Changing an antibody Fv against a 2'-5' RNA ligase family protein

One arginine on a target loop sat between both chains of the starting antibody, meeting a glutamate from VH and a tyrosine and another arginine from VL. It belonged to a 2'-5' RNA ligase family protein from the Rhizobium/Agrobacterium group. All structures and binding effects described here were predicted by computer, and none was measured in a laboratory.

Target sequence: MTARLAENDIEPFDRLREAHFPPDRNVLCAHLTMFHRLPGEYSERIIERLERVTDGYGVVAAEVSGLRHLGGGVAYSVLSPPLQEIHARLRAEFLTWLGPQDRQTWQPHITIQNKVSTSKADALYHELSQSFQAHSIQILGLDLWDYLGGPWRHAKFAPFHGIDQPAAATP

Starting Fv: VH: QVQLQQSGAELVKPGASVKISCKASGYYSNDYFMNWVKQRPGKGLEWIGQINYDTGETNYNGKFKGKATLTADKSSSTAYMQFSSLTSEDSAVYFCAREDLDDEDEYEYWGQGTTLTVSS VL: DIQMTQTTSSLSASLGDRVSISCRASQDIHGWLNWYQQKPDGTVKLLIHYASRLHSGVPSRFSGSGFGTDYSLTITNLEQEDIATYFCQQTLGDTLTFGAGTKLEIK

Here is the predicted structure of the unmutated complex.
């Protein structure tokens, strides 16, 4: 499950990923992962709960707040209190289905380079840090994907389209 | 290609402390855990806990809470497991295992094991 | 904690045989199960992750299947190098518990 950015917001990261991710391992576009693995046998329930949570939100603002050195690559850090709230609500709904990777503290980011030497990662991190400026992005909804043993197939997009308030915000 | 090299065999007395190292070589990702596993002679595998290299976040088997302490040094690519208040029940082979589960690839690597003998 | 049961502690088979090793979880683990091989020298390797996904470099004669609480590892065309102890591990819970292991021997 990934968060869908507006096309103009994700496009610069797609270009960076194409330029800096090893081409023999670059099988995905740039993305912001919400959950790495959910059980396919519960796809209908997952979609139902996904739509219930997303209906309570309008378009979600986030900030590209910094760079993160991965040791073997570079990512951009993303800061969004409303997206953290959405993630926490979904995590609570899915908890009995989540593996260890998805149970740990969630640190939203967009990876543009991984699986390279430390020296290549150091070089890119330094280069990008010299020109980095924090900026806003728009998150339009959440995407669900099917894993096909290597490639991913798009299964569902759940758009944000409600009022941008917590579902339990009324007194 | 990741390889894991563990520190050598340890012979210690009851009540002592020991620190076992696991050094990774090759490239890194911060979407992975270093796991630690115990195997007593002639017995099966028992999971001790895991640590995220980047964040230092740990998760322990309740049986080993207060007994084992997991740490990591990201700059040297080395994970550590420290035991305190050792008894003969802690005599075992200890493995580190790294699982790289990211959106592109899935890999898991095991260290060679470190033999710990607790003897008076 | 989720308990993992391998009821068969040892298994004897002939070269070229097909063998299956069973593993049962105390609750539904939604496919969060790995299979490991431990050779007699103590070396441990991952064979299967997420119940049925063959780990890179593992021969195709190994396969995994199952869902819910019941899982199995199948080895076809058994070879001498397959002499090992095989462990399942669930990876859903907070404690990543192993089965007791099944030792495979060649007659």
């Amino acid at each position: 499950m990934t968060a869908r950015l507006a096309e103009n917001d994700i496009e610069p990261f797609d270009r960076l990923r194409e330029a800096h991710f090893p081409p023999d391992r670059n099988v995905l576009c740039a993305h912001l992962t919400m959950f790495h693995r959910l059980p396919g046998e519960y796809s209908e329930r997952i979609i139902e709960r996904l739509e219930r949570v997303t209906d309570g939100y309008g378009v979600v603002a986030a900030e590209v707040s910094g760079l993160r050195h991965l040791g073997g690559g570079v990512a951009y850090s993303v800061l969004s209190p409303p997206l953290q709230e959405i993630h926490a609500r979904l995590r609570a709904e899915f908890l009995t289905w989540l593996g260890p990777q998805d149970r740990q503290t969630w640190q939203p980011h967009i990876t543009i380079q991984n699986k390279v030497s430390t020296s290549k990662a150091d070089a890119l991190y330094h280069e990008l840090s010299q020109s980095f400026q924090a900026h806003s992005i728009q998150i339009l909804g959440l995407d669900l994907w099917d894993y096909l043993g290597g490639p991913w197939r798009h299964a569902k997009f759940a758009p944000f389209h409600g009022i941008d308030q917590p579902a339990a915000a009324t007194p | 290609q990741v390889q894991l090299q563990q520190s050598g065999a340890e012979l210690v007395k009851p009540g002592a402390s020991v620190k076992i190292s696991c050094k990774a070589s090759g490239y890194y990702s911060n979407d992975y855990f270093m796991n630690w596993v115990k195997q007593r002679p002639g017995k099966g595998l028992e999971w001790i806990g895991q640590i995220n290299y980047d964040t230092g976040e740990t998760n322990y088997n309740g049986k080993f809470k207060g007994k084992a302490t997991l740490t990591a040094d990201k700059s040297s690519s080395t994970a550590y497991m420290q035991f305190s208040s050792l008894t003969s029940e802690d005599s075992a082979v200890y493995f580190c295992a790294r699982e790289d589960l990211d959106d592109e690839d899935e890999y898991e690597y095991w260290g060679q094991g470190t033999t710990l003998t607790v003897s008076s | 904690d989720i308990q993992m049961t391998q009821t068969t502690s040892s298994l004897s088979a002939s070269l070229g045989d097909r063998v299956s090793i069973s593993c049962r979880a105390s609750q539904d683990i939604h496919g969060w199960l790995n299979w490991y091989q431990q050779k007699p020298d103590g070396t441990v390797k991952l064979l299967i992750h997420y119940a049925s996904r063959l780990h890179s470099g593992v021969p195709s004669r190994f396969s995994g299947s199952g869902f819910g609480t019941d899982y199995s590892l199948t080895i076809t065309n058994l070879e001498q190098e397959d002499i090992a102890t095989y462990f399942c591990q669930q990876t859903l819970g907070d404690t990543l518990t192993f089965g007791a292991g099944t030792k495979l021997e060649i007659k």

Numbering runs sequentially along each chain. Binder residues carry VH or VL, while unmarked residues, such as that arginine, R37, are the target's. Each mutant was made from the working design, the best so far, which at first was the starting Fv.

The first mutant changed VH E to Q at position 106, where the glutamate had formed a salt bridge with R37. Against the working design, it ranked about equally for predicted binding. The glutamine, similar in shape but uncharged, only grazed R37, suggesting that the bridge added little.

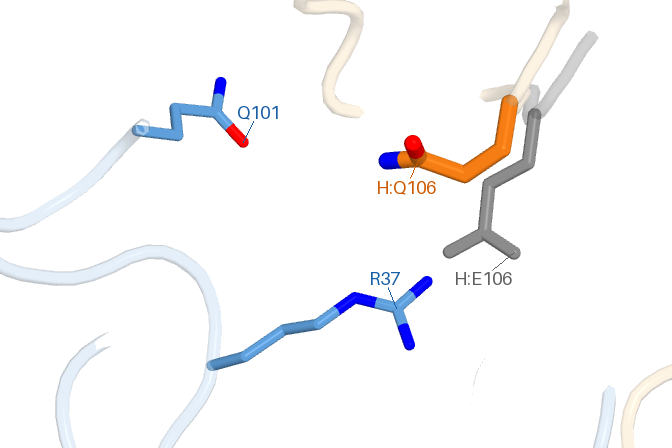
VH E to Q at position 106 is shown near R37 and Q101, with the old side chain gray, the new one orange and target residues blue. Only one of the repeated predictions is pictured each time, with dashes for its possible hydrogen bonds; only those that persist from model to model count as bonds in the text.

Next came VH F to Q at position 33, VH D to W at position 102 and VL R to H at position 53. The phenylalanine had rested on P100, Q101 and Q104, the aspartate had paired with K115, and the arginine had lain against Y147, close to the like charge of R37. Together they made no clear difference to modelled binding. The glutamine kept little contact, but the tryptophan lay against R68, L70 and H109 and hydrogen-bonded to T111, while the histidine hydrogen-bonded to R37. Gains may have offset losses.

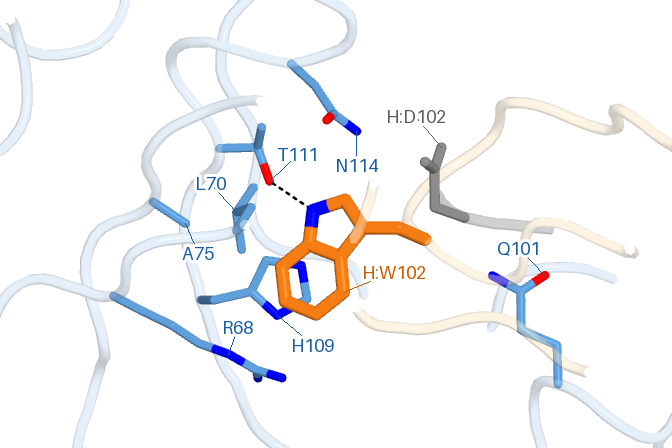
VH D to W at position 102 is shown near R68, L70, H109 and T111, with the old binder laid onto the new pose.

VH S to F at position 29 replaced a serine that had hydrogen-bonded to N114. The prediction was a probable wash. The ring settled against L70 and N114, and VH D31 gained a salt bridge with R68, apparently an even trade for the serine's bond.

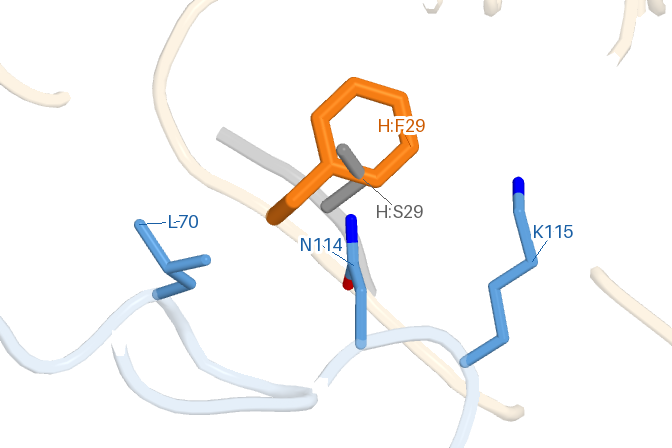
VH S to F at position 29 is shown with L70, N114 and K115.

VH F to M at position 33 was paired with VH L to N at position 101. The ring had covered P100, Q101 and Q104, and the leucine had held Q101 through side-chain contact and a backbone hydrogen bond. Binding held steady, per the model. The methionine reached only Q104, while the asparagine kept the backbone bond and added its own to Q101, perhaps compensating.

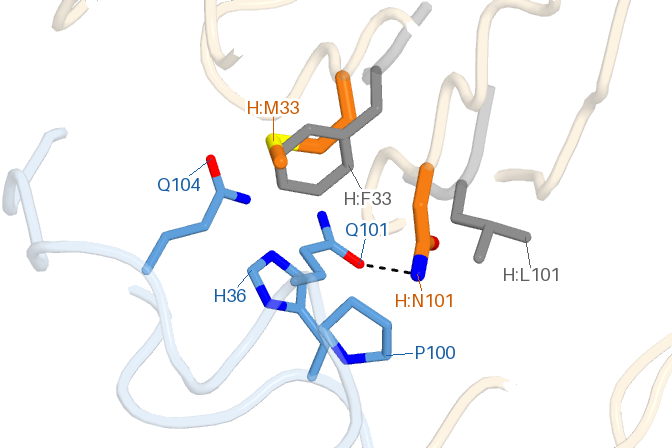
VH F to M at position 33 and L to N at position 101 are shown with P100, Q101 and Q104.

VH E to Y at position 104 replaced a glutamate that had bridged to R17 and leaned on F21 and L28. This mutant ranked below the working design for predicted binding. The tyrosine kept the hydrophobic contacts but lost the salt bridge, so the charge probably mattered, although VH Y27 also let go of R25 and VH S29 of N114.

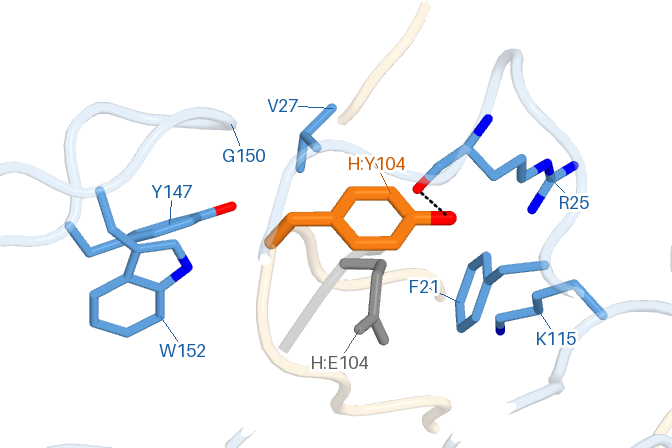
VH E to Y at position 104 is shown with F21, R25, V27 and W152.

Another mutant combined VH S to D at position 29, VH D to V at position 103 and VL R to G at position 53. The serine had hydrogen-bonded to N114 and the aspartate to H31 and T33, while the arginine had lain by Y147 and R37. The Fv was predicted to bind much as before. VH D29 made a backbone hydrogen bond with L70, the valine met W152, and the glycine had no lasting contact. The new contacts may have covered for the lost polar ones.

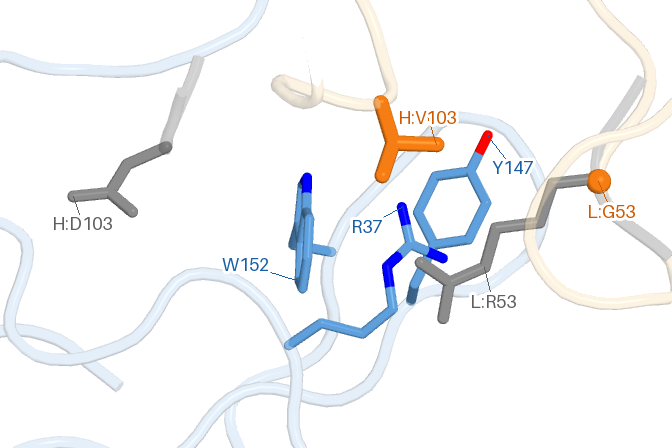
VH D to V at position 103 and VL R to G at position 53 are shown with R37, Y147 and W152, with the old binder laid onto the new pose.

VH Y to S at position 28 came with VL H to R at position 30. The tyrosine had rested on G71, and the histidine had touched W97 and hydrogen-bonded to Y42. The computed verdict was probably no change. The serine hydrogen-bonded to T118 and, backbone to backbone, to G72. The arginine stayed against both aromatic rings but bonded to the T96 backbone in place of Y42. Either change could have masked the other.

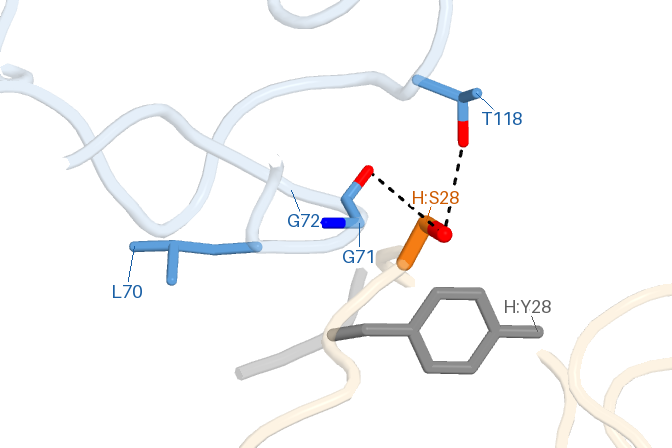
VH Y to S at position 28 is shown with L70, G71, G72 and T118.

VH F to I at position 33, VH D to V at position 103 and VL D to E at position 94 were tried together. The old residues had, respectively, covered the patch around P100, bonded to H31 and T33, and bridged to R103. Modelled binding dropped. The isoleucine retained only Q104, the valine lay against H36, and the longer glutamate found no stable partner. Weakening several patches at once was the likely cause, with no single change to blame.

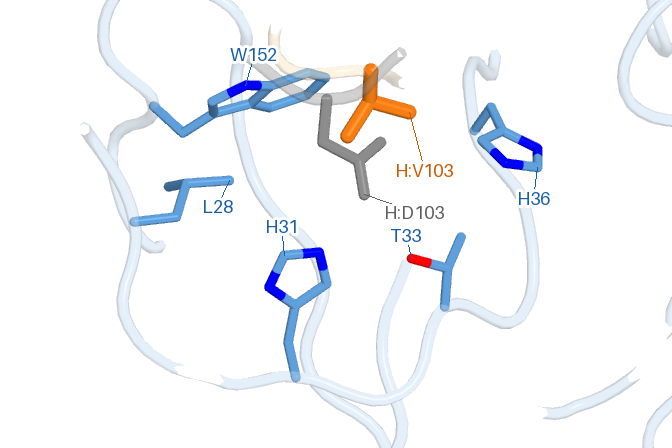
VH D to V at position 103 is shown with H31, T33 and H36.

VH L to S at position 101 and VL R to E at position 53 replaced the leucine on Q101 and the arginine beside R37. Predicted binding ranked level with the working design. The serine hydrogen-bonded to Q101, and the glutamate formed a salt bridge with R37. Turning repulsion into attraction either mattered little here or was cancelled by losing the leucine's contacts.

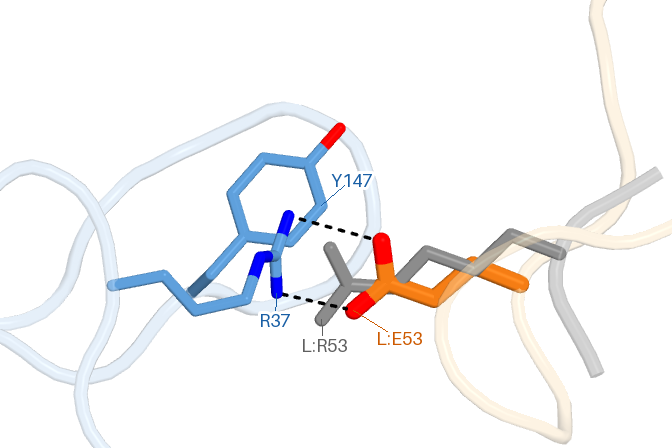
VL R to E at position 53 is shown with R37 and Y147.

The next mutant carried VH N to V at position 30, L to V at position 101 and D to S at position 103. The asparagine had touched L70, the leucine Q101, and the aspartate H31 and T33. These changes left expected binding about the same. VH V30 added a backbone bond with L70, VH V101 still held Q101, and the serine kept a hydrogen bond to H31, so much of the original chemistry seemed to survive.

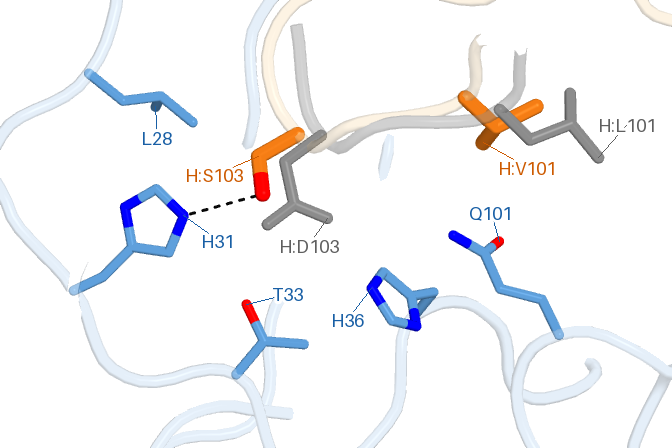
VH D to S at position 103 and L to V at position 101 are shown with H31, T33 and Q101.

VH Y to T at position 28 removed the ring that had rested on G71. The prediction was a probable improvement, and this became the working design. The threonine hydrogen-bonded to T118 and its backbone paired with that of G72, suggesting that a small hydroxyl residue let the two loops approach. Serine had made the same bonds without a gain, so either threonine's branched shape helped or the serine's companion change had hidden a benefit.

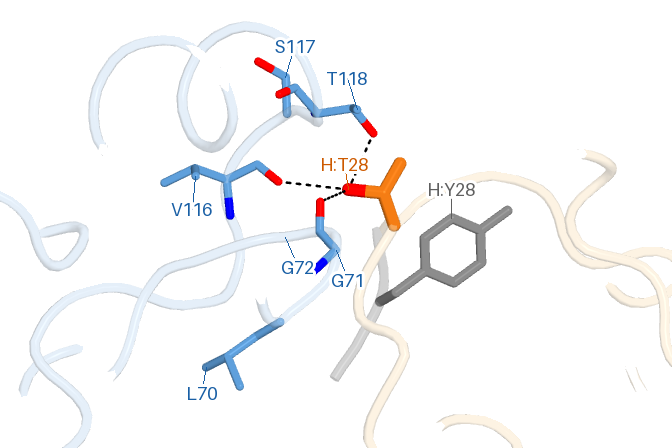
VH Y to T at position 28 is shown with G71, G72 and T118.

On this background, VH L to V at position 101 shortened the side chain lying against Q101. Binding fell sharply, per the model. The valine kept the same contacts with Q101, so these did not explain the fall. A salt bridge from VH D100 to K115 disappeared, which might indicate a disturbed loop. Since valine had been tolerated in an earlier combination, its cost apparently depended on context.

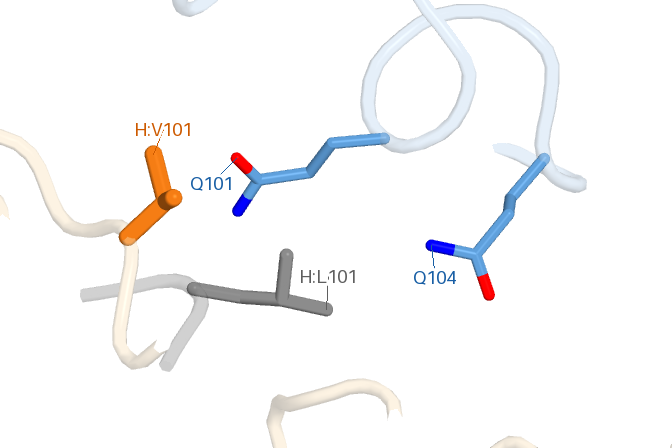
VH L to V at position 101 is shown with Q101 and Q104.

VL H to F at position 30 replaced a histidine lying against Y42 and W97. Compared with the working design, it ranked about equally for computed binding. The phenylalanine kept both contacts and reached P39, while VH D105 lost its bridge to R25. This aromatic patch seemed to accept various side chains with a flat face.

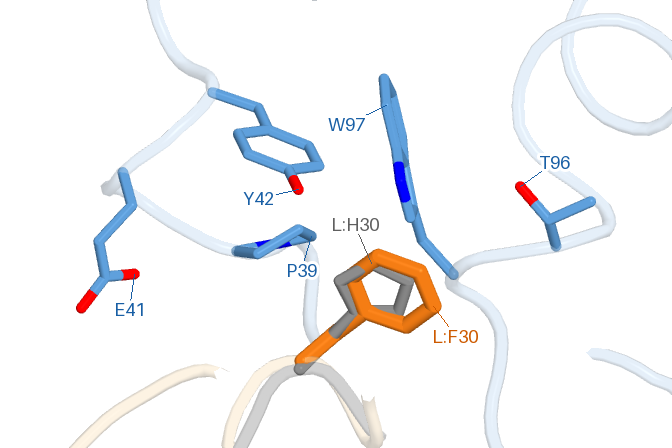
VL H to F at position 30 is shown with P39, Y42 and W97.

VH N to Y at position 30 was combined with VL H to E at position 49, in the framework. The asparagine had touched L70 and bonded to its backbone, and the histidine had only brushed R37. The pair made the Fv bind better in the prediction, and both were carried forward. The tyrosine kept the backbone bond and spread over H69, L70 and G71, while VH Y27 gained bonds to N114 and K115. The glutamate had no lasting contact, and VH E106 lost its bridge to R37. The ring's broader coverage was a plausible cause, though it was never tested alone.

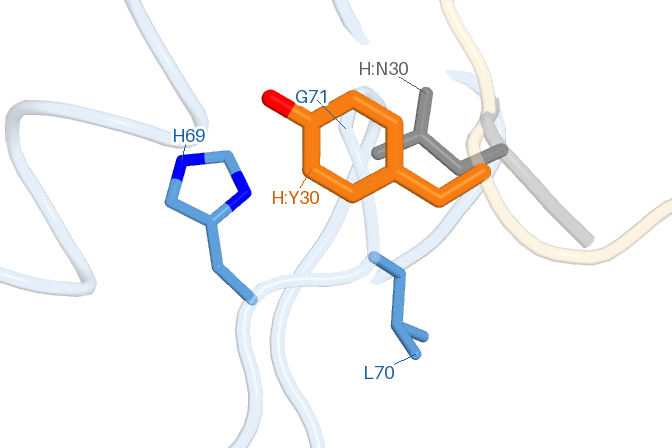
VH N to Y at position 30 is shown with H69, L70 and G71.

Then came VH D to E at position 31, L to I at position 101 and E to Y at position 104. The aspartate had skimmed R68 and L70, the leucine had held Q101, and the glutamate had engaged R17, F21 and L28. The model pointed to a large impairment. VH E31 bridged to R68 and bonded to H109, but the isoleucine lost the backbone bond to Q101, and the tyrosine shifted to V27 and W152. The losses at VH positions 101 and 104 probably dominated, as single changes at each had already hurt.

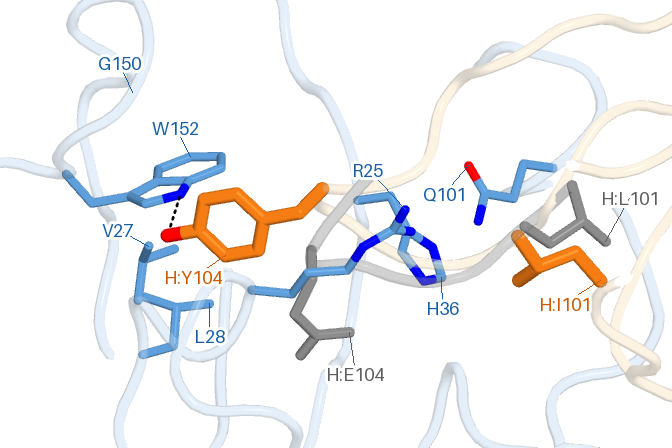
VH E to Y at position 104 and L to I at position 101 are shown with V27, L28, Q101 and W152.

VH S to N at position 29, VH D to E at position 31 and VL L to H at position 96 formed another mutant. The serine and aspartate had made only glancing contact around L70, and the leucine had rested on P100. Predicted binding rose, and all three changes were kept. The glutamate lay along L70 and hydrogen-bonded to N114, while the asparagine stayed peripheral. The histidine remained on P100, joined by VL T91. Glutamate's extra reach may have helped, but its share could not be separated.

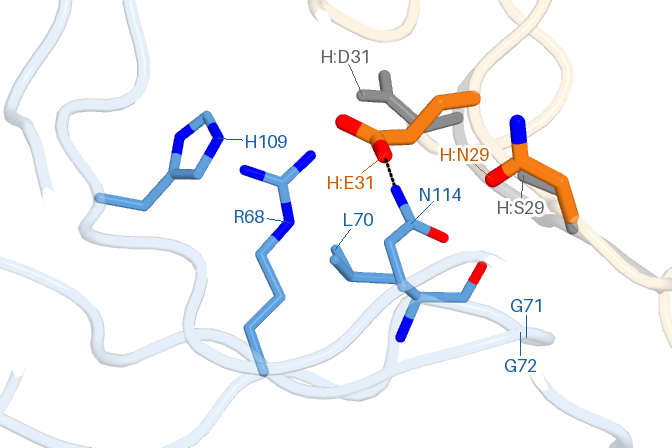
VH S to N at position 29 and D to E at position 31 are shown with R68, L70, G72 and N114.

That mutant was the best design overall, ranking far above the start for predicted binding, with a confidently modelled interface. It carried VH T28, N29, Y30 and E31, along with VL E49 and H96.

Final Fv: VH: QVQLQQSGAELVKPGASVKISCKASGYTNYEYFMNWVKQRPGKGLEWIGQINYDTGETNYNGKFKGKATLTADKSSSTAYMQFSSLTSEDSAVYFCAREDLDDEDEYEYWGQGTTLTVSS VL: DIQMTQTTSSLSASLGDRVSISCRASQDIHGWLNWYQQKPDGTVKLLIEYASRLHSGVPSRFSGSGFGTDYSLTITNLEQEDIATYFCQQTLGDTHTFGAGTKLEIK

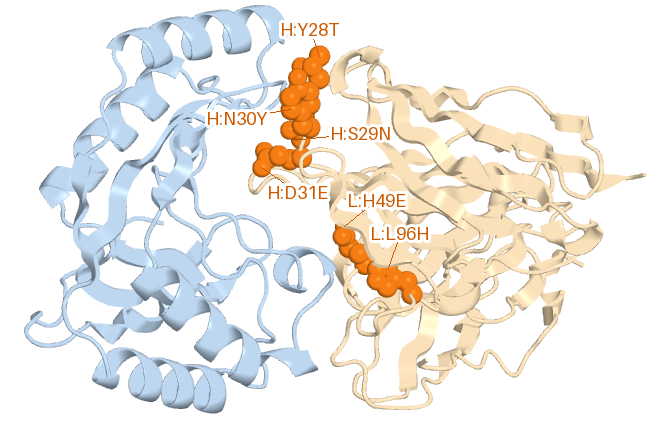
The final complex is shown with the target pale blue, the binder pale orange and the side chains that differ from the start as orange spheres.

The predictions favored fitting the first VH loop closely to the target stretch from H69 to G72. Threonine at VH position 28, bonding to T118, was the only change to help on its own. An aromatic ring at VH position 30 and a glutamate at VH position 31 each belonged to a favorable combination.

Elsewhere they favored keeping leucine at VH position 101 against Q101 and an acid at VH position 104 facing R17. The final interface also rested on VH D54, VH D102, VH D105 and VL D94 meeting positive charges, VH D103 bonding to H31 and T33, and the rings of VH F33 and VL W32 flanking P100, though none of these was changed alone. Charge pairing with R37 brought no evident gain. The changes to avoid were tyrosine at VH position 104, valine or isoleucine at VH position 101 in the improved backgrounds, and giving up aromatic coverage and polar anchors together without strong replacements.